# Minibinder edits against a Bacillota nucleotidyltransferase domain

The surface covered by this 89-residue minibinder consisted mainly of a helix and the loop leading into it, with both hydrophobic and acidic side chains. It belongs to a polymerase beta nucleotidyltransferase domain-containing protein from Bacillota.

Target sequence: MEQAIISINEIKTKLFPIFENAPVYRAILFGSYAKGNPTNISDIDILIDSKGELLNIDFYGVLEDITTQLGKCVDLFEITELKNNSAMQSVIEQEGIVLYDRQR

Starting binder: NNNERVYLTLDIRRGDEVITLHLFSSANPDRAAAALRQIIKRLFGTDDTIELEVRQDGDTYIYDFTVRGVRYTAYLRPSEEKRYTPLLQ

Computed backbone of the complex, before any changes:
């Protein structure tokens, strides 16, 4: 069954309670959804900054929650695991859209 | 002490073959099943729904599941080692 493309505002709304209840300080959308050219089979690419607190079981649990809530394939990345991926860091800096940001 | 980490060992077995992961959680143990579904999907390279049959023996949670027709058992138990396996990305 084909799945509808989810708007960025719907992503923000659906994921807010998940991020609010986890040690997530910032979440950034990138990839085709952030570029504005997703297809109905595109993965949703999300980078989170948890300041090292969302690791192991907690990371996988949040990924399952996000996947279930959106009904889409999600690629979730935690910022401390990106040290050796400068191409992805550049993409996020150029086209990333903030989904969630705790007060500084 | 709401911020204390719980360190865990996850052993996924098929006969004599074992995959061992070192994990921790700062959160509710009820979330272990959700996390395990994602761990299994990444380890076996599948997007299939993973059905978990759960039981408990003392401090050990035991999960039975099937991937591509093969039956596995996972054991999740407390660990005294303060280490963890890097994220599967």
């Amino acid at each position: 069954m084909e799945q509808a493309i989810i708007s960025i505002n719907e992503i923000k709304t659906k994921l807010f309670p998940i991020f609010e209840n986890a040690p997530v300080y910032r979440a950034i959308l990138f990839g085709s959804y952030a570029k504005g050219n997703p297809t109905n089979i595109s993965d949703i690419d999300i980078l989170i900054d948890s300041k090292g607190e969302l690791l192991n079981i907690d990371f996988y649990g949040v990924l399952e929650d996000i996947t279930t809530q959106l009904g889409k394939c999600v690629d979730l990345f935690e910022i401390t695991e990106l040290k050796n991926n400068s191409a992805m860091q550049s993409v996020i800096e150029q086209e990333g859209i903030v989904l969630y940001d705790r007060q500084r | 002490n709401n911020n204390e980490r719980v360190y865990l060992t996850l052993d996924i077995r098929r006969g004599d073959e074992v995959i061992t992961l070192h994990l921790f959680s700062s959160a509710n143990p009820d979330r272990a099943a959700a996390a395990l579904r994602q761990i299994i999907k990444r380890l076996f390279g599948t997007d299939d729904t993973i059905e978990l049959e759960v039981r408990q023996d003392g401090d050990t949670y035991i999960y039975d599941f099937t991937v591509r027709g093969v039956r596995y058992t996972a054991y999740l138990r407390p660990s005294e080692e303060k280490r963890y396996t890097p994220l599967l990305q």

All structures, and every gain, loss or tie, were computational estimates rather than measurements. Each candidate was built on and compared with the current lead, initially the starting binder, which could not be placed reliably on the target. Edits always refer to binder residues.

## p.Phe24Arg/p.Ser25Gly/p.Leu88Phe

With these edits, the complex was predicted to be about as stable as before. Arg24, on the binder's second strand, lay against target Leu55 and made backbone hydrogen bonds with Asn56 and Ile57. In the binder's loops, Gly25 grazed target Ile57 and Asp58, and Phe88 met target Tyr60. These contacts brought no net advantage, and the starting binder stayed.

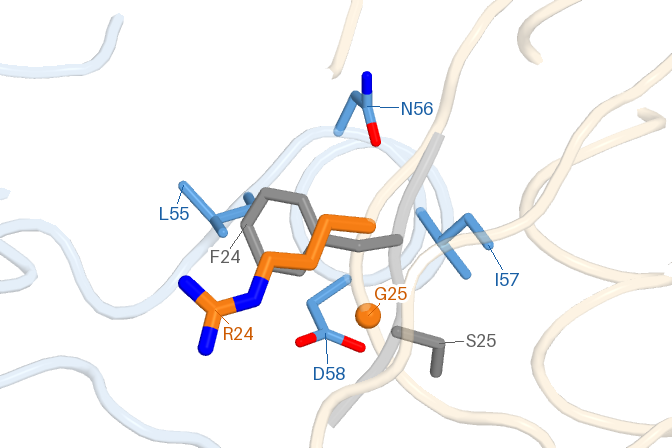
p.Phe24Arg/p.Ser25Gly near target Leu55, Asn56, Ile57 and Asp58, with old side chains gray, new ones orange and target residues blue. Only one of the repeated predictions is pictured each time, with dashes for its possible hydrogen bonds; some don't hold up in repeat predictions, and the text doesn't count them.

## p.Asp47Arg

Predicted binding went up with p.Asp47Arg, which was kept. The new loop arginine formed a salt bridge with target Asp43, so the charge reversal may have turned repulsion into attraction.

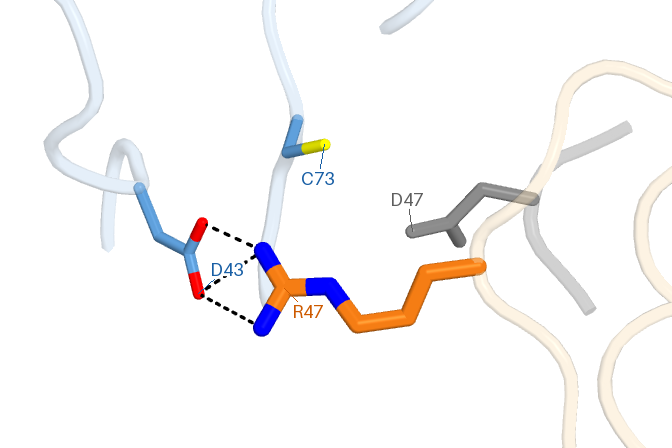
p.Asp47Arg with target Asp43 and Cys73.

## p.Ala27Thr/p.Thr49Phe

This pair of loop edits was a computed improvement and joined the current lead. Binder Thr27 retained alanine's backbone hydrogen bond to target Asp58, added further hydrogen bonding to it, and nestled against target Pro23 and Asp58. Binder position 49 had no persistent target contact before or after.

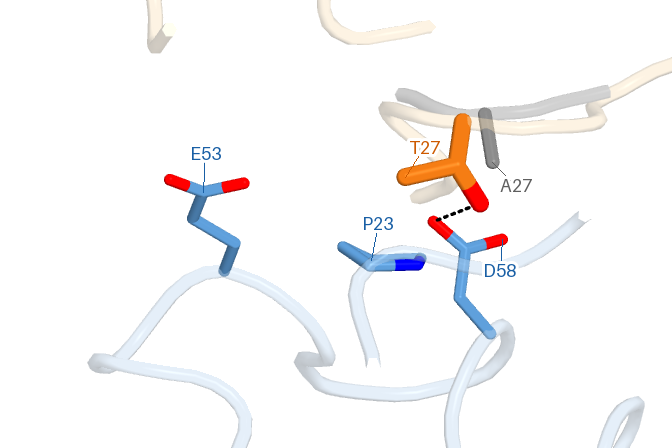
p.Ala27Thr with target Pro23, Glu53 and Asp58.

## p.Thr27Tyr/p.Ile39Met

Introduced into the current lead, these edits produced a large loss in predicted binding. Tyr27 gave up threonine's contacts, while Met39, in the binder's first helix, kept target Tyr60 but lost Ile57. Backbone bonds from binder Phe24 to target Ile57 and binder Ser26 to target Asp58 also vanished. New contacts with target Glu53, Asn56 and Glu64 apparently did not compensate. Either edit could have been responsible.

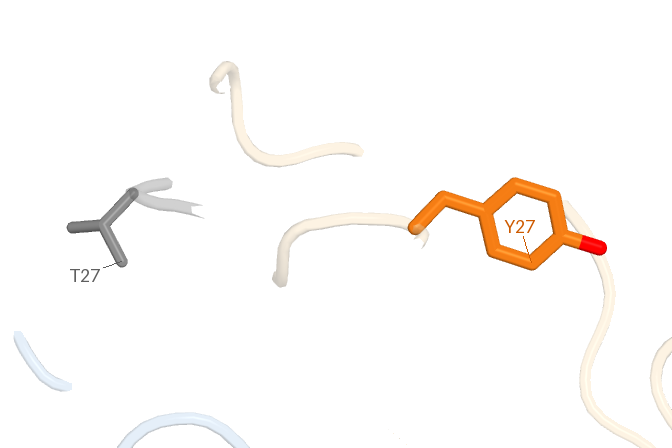
p.Thr27Tyr, with the old binder laid onto the new pose and no target residue near enough to draw.

## p.Phe24His/p.Ala34Ile/p.Leu88Ile

Modelled binding was severely impaired in this candidate. Previously, binder Phe24 had rested on target Leu55 and Asn56, while binder Ala34 and Leu88 had brushed target Glu64 and Tyr60, respectively. Afterwards the binder had no dependable placement, and no single edit could be blamed.

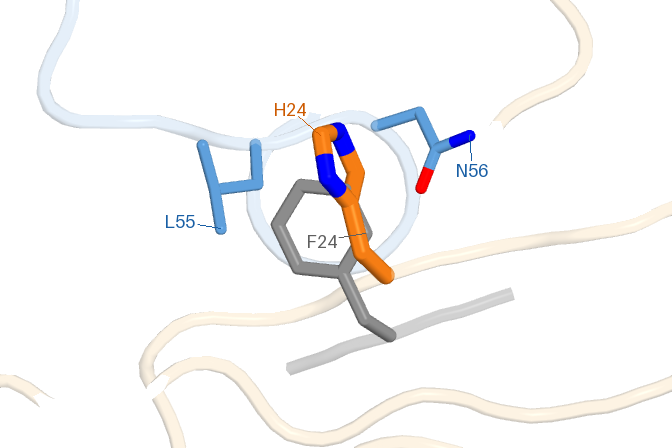
p.Phe24His with target Leu55 and Asn56.

## p.Thr27Ala

This reversion was predicted to reduce affinity. Alanine only skimmed target Asp58, losing threonine's hydrogen bonds and its packing against target Pro23. Because binder Phe49 remained, the comparison isolated a benefit of Thr27, plausibly from its compact combination of hydroxyl and methyl groups.

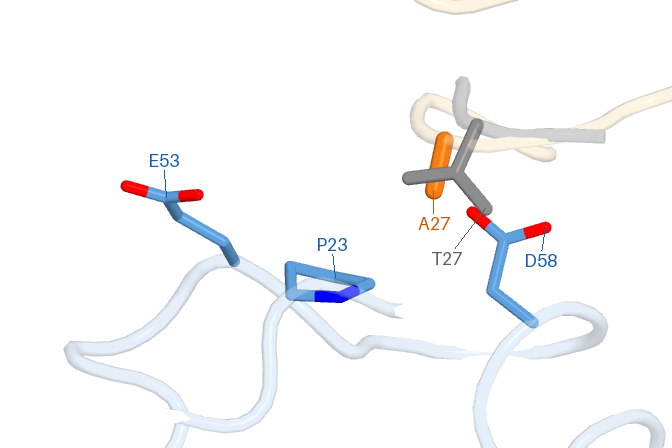
p.Thr27Ala with target Pro23, Glu53 and Asp58.

## p.Ser25Gly/p.Phe49Thr/p.Thr85Asp

Once the binder acquired these edits, the modelled complex was more stable, and the candidate became the current lead. Gly25 traded serine's hydrogen bond to target Asp58 for a light touch on Ile57. Binder Asp85 made a backbone hydrogen bond to target Asn56, which threonine had only brushed. Position 49, threonine again, still had no lasting contact.

The pose also shifted. Binder Arg5 gained a salt bridge to target Asp58 and a hydrogen bond to the Glu53 backbone, and binder Arg31 bonded to the backbone of target Gly61. Binder Ser26 and Thr27 lost their backbone bonds to target Asp58, and Thr27 left target Pro23. The credit belonged to the set as a whole.

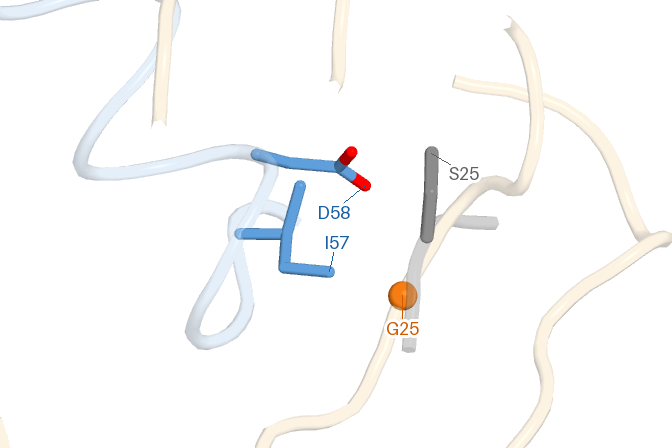
p.Ser25Gly with target Ile57 and Asp58.

## p.Tyr84Gln

Expected binding went down with p.Tyr84Gln. The loop tyrosine had packed against target Asn56, whereas glutamine scarcely reached Leu55 and Asn56. Binder Phe24 also lost its packing on that asparagine, suggesting that the tyrosine ring helped hold this patch together.

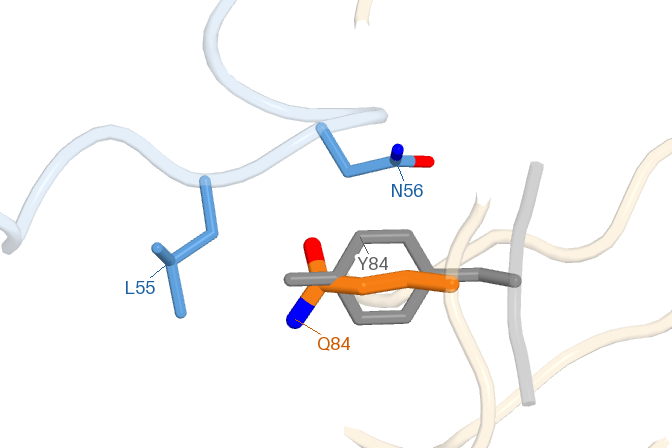
p.Tyr84Gln with target Leu55 and Asn56.

## p.Ala34Leu

This helix edit was a predicted setback. Leucine sat against target Glu64 as alanine had, but binder Arg31 lost its hydrogen bond and packing with target Gly61. The extra bulk may have held the helices apart.

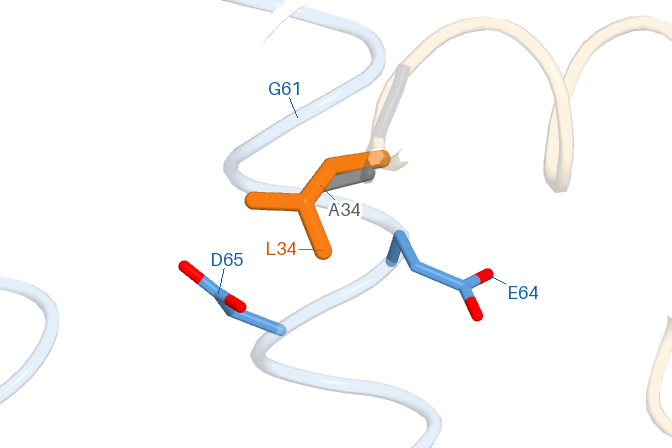
p.Ala34Leu with target Gly61, Glu64 and Asp65.

## p.Gln38Arg

Placed in the current lead, p.Gln38Arg caused a steep loss in computed binding. The helix glutamine had leaned on target Tyr60 and Leu63 and hydrogen-bonded to Glu64 and Thr67. Arginine reached the same residues, with a salt bridge replacing the packing and hydrogen bond at Glu64. The contacts did not explain so large a loss.

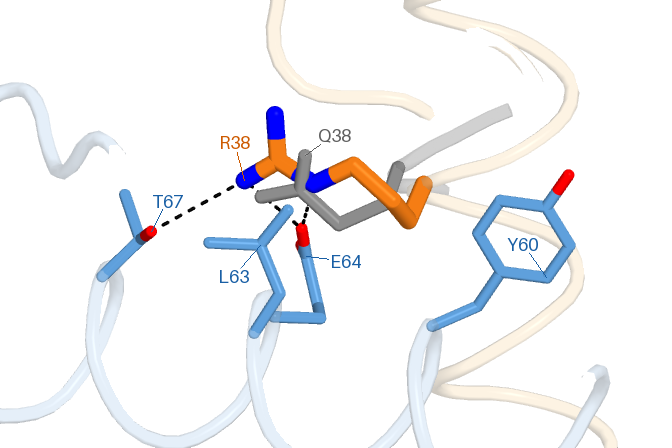
p.Gln38Arg with target Tyr60, Leu63, Glu64 and Thr67.

## p.Phe24Glu

The prediction for p.Phe24Glu was greatly impaired binding. Glutamate still met target Leu55 and made backbone bonds with Asn56 and Ile57, but no longer packed against Asn56. Binder Gln38 lost its bond to target Thr67, while binder Ser26 regained its bond to target Asp58. A carboxylate probably suited the neighbouring leucine and the acidic surface poorly.

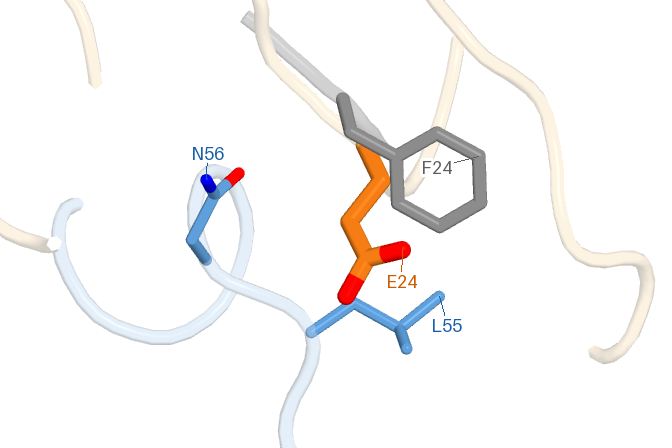
p.Phe24Glu with target Leu55 and Asn56.

## p.Ala32Gln

This edit was computed to enhance affinity and was carried forward. The helix alanine had made no sustained target contact, and glutamine just reached target Ile57. Binder Ser26 recovered its backbone bond to target Asp58, while binder Phe24 stopped packing against target Asn56. The benefit may therefore have been indirect.

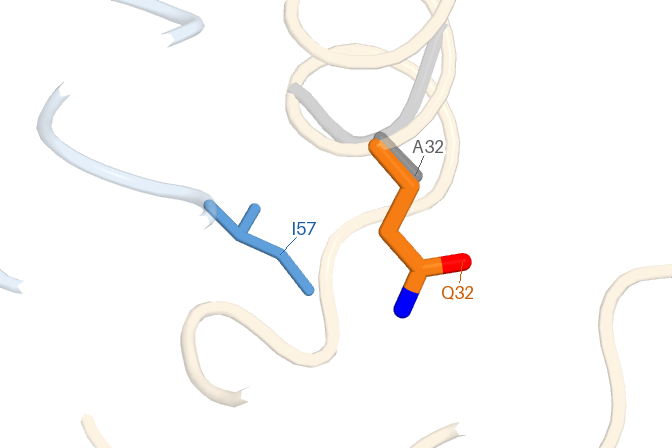
p.Ala32Gln with target Ile57.

## p.Leu36Ile/p.Gln38Arg

With this pair, the complex was expected to be far less stable. Binder position 36 had no regular target contact in either form. Arg38 stayed on target Tyr60 and Leu63, swapped the hydrogen bond to Glu64 for a salt bridge, and bonded to Thr67. Its earlier result alone made arginine the likelier cause, despite these attractive contacts.

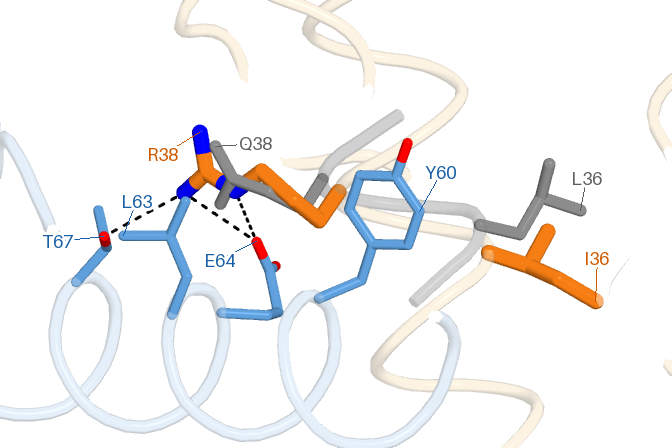
p.Leu36Ile/p.Gln38Arg with target Tyr60, Leu63, Glu64 and Thr67.

## p.Ser26Trp

Predicted binding fell with p.Ser26Trp. Tryptophan preserved the loop's backbone bond to target Asp58, added hydrogen bonding there, and covered target Pro23 and Asp58. Binder Phe24 also regained packing against target Asn56. The added contacts left the decline unexplained.

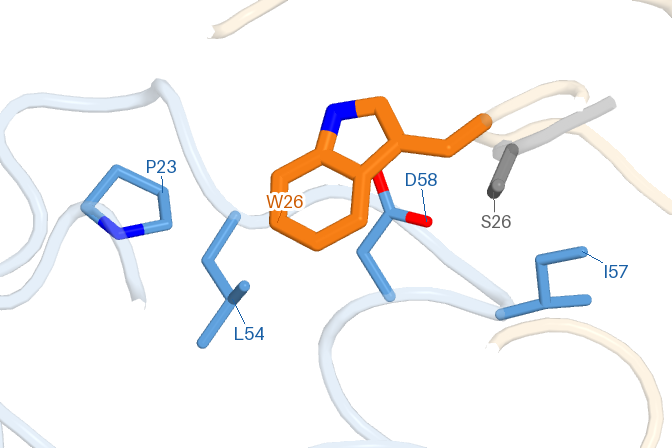
p.Ser26Trp with target Pro23, Leu54, Ile57 and Asp58.

## p.Gly25Ile

This edit was a major computed setback. Glycine had lightly touched target Ile57 and Asp58, and with isoleucine the binder's position became uncertain. Since earlier leads had accommodated serine or glycine, the loop may have lacked room for a branched side chain.

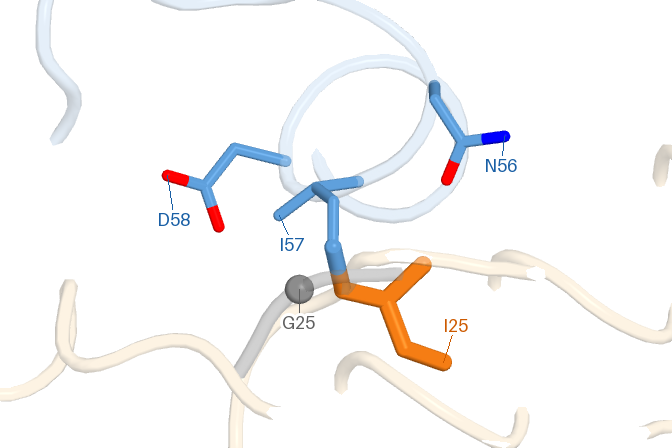
p.Gly25Ile with target Asn56, Ile57 and Asp58.

## p.Ile39Arg

Added to the current lead, p.Ile39Arg produced a large loss in modelled binding. Isoleucine had rested against target Tyr60, while the arginine variant had no reliable docking position. Putting a charge into this hydrophobic contact was probably costly.

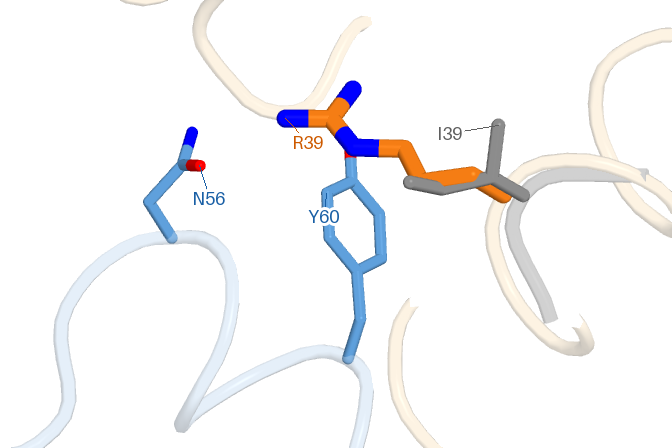
p.Ile39Arg laid onto the earlier design's pose, with target Asn56 and Tyr60.

## The best design and what the target favored

The best design was the p.Ala32Gln candidate, whose predicted binding far exceeded that of the start. It carried p.Ser25Gly/p.Ala27Thr/p.Ala32Gln/p.Asp47Arg/p.Thr85Asp and had a confidently modelled interface.

Final binder: NNNERVYLTLDIRRGDEVITLHLFGSTNPDRQAAALRQIIKRLFGTRDTIELEVRQDGDTYIYDFTVRGVRYTAYLRPSEEKRYDPLLQ

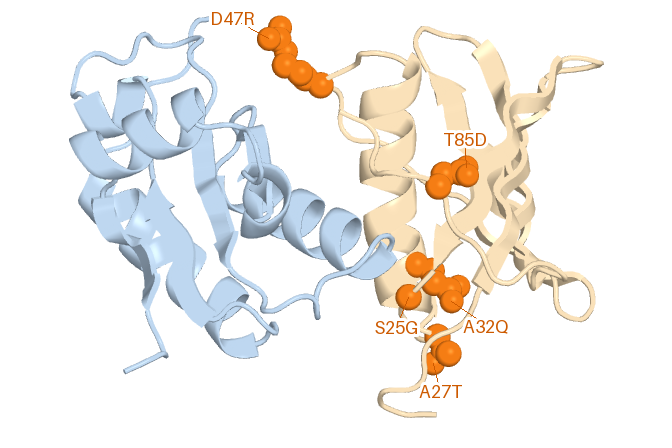
The whole final complex, with the target pale blue, the binder pale orange and side chains that differ from the start as orange spheres.

The predictions favored a hydrophobic centre, with binder Leu23, Ala35, Ile39, Leu87 and Leu88 covering target Ile57, Phe59 and Tyr60. Beside it, binder Phe24 paired its backbone with target Ile57, and aromatic rings at binder positions 24 and 84 suited target Leu55 and Asn56.

Around this centre, the favored design paired binder Arg5, Arg31 and Lys41 with target Asp58, Asp65 and Glu64, respectively, while binder Ser26 and Asp85 made backbone bonds to target Asp58 and Asn56. The predictions also preferred threonine at binder position 27, glutamine at 32 and 38, and arginine at 47, which finally lay against target Cys73.

They disfavored bulky replacements at binder positions 25, 26 and 34, glutamate at 24, and arginine at 38 or 39. Even on this acidic surface, an added salt bridge did not guarantee better predicted binding.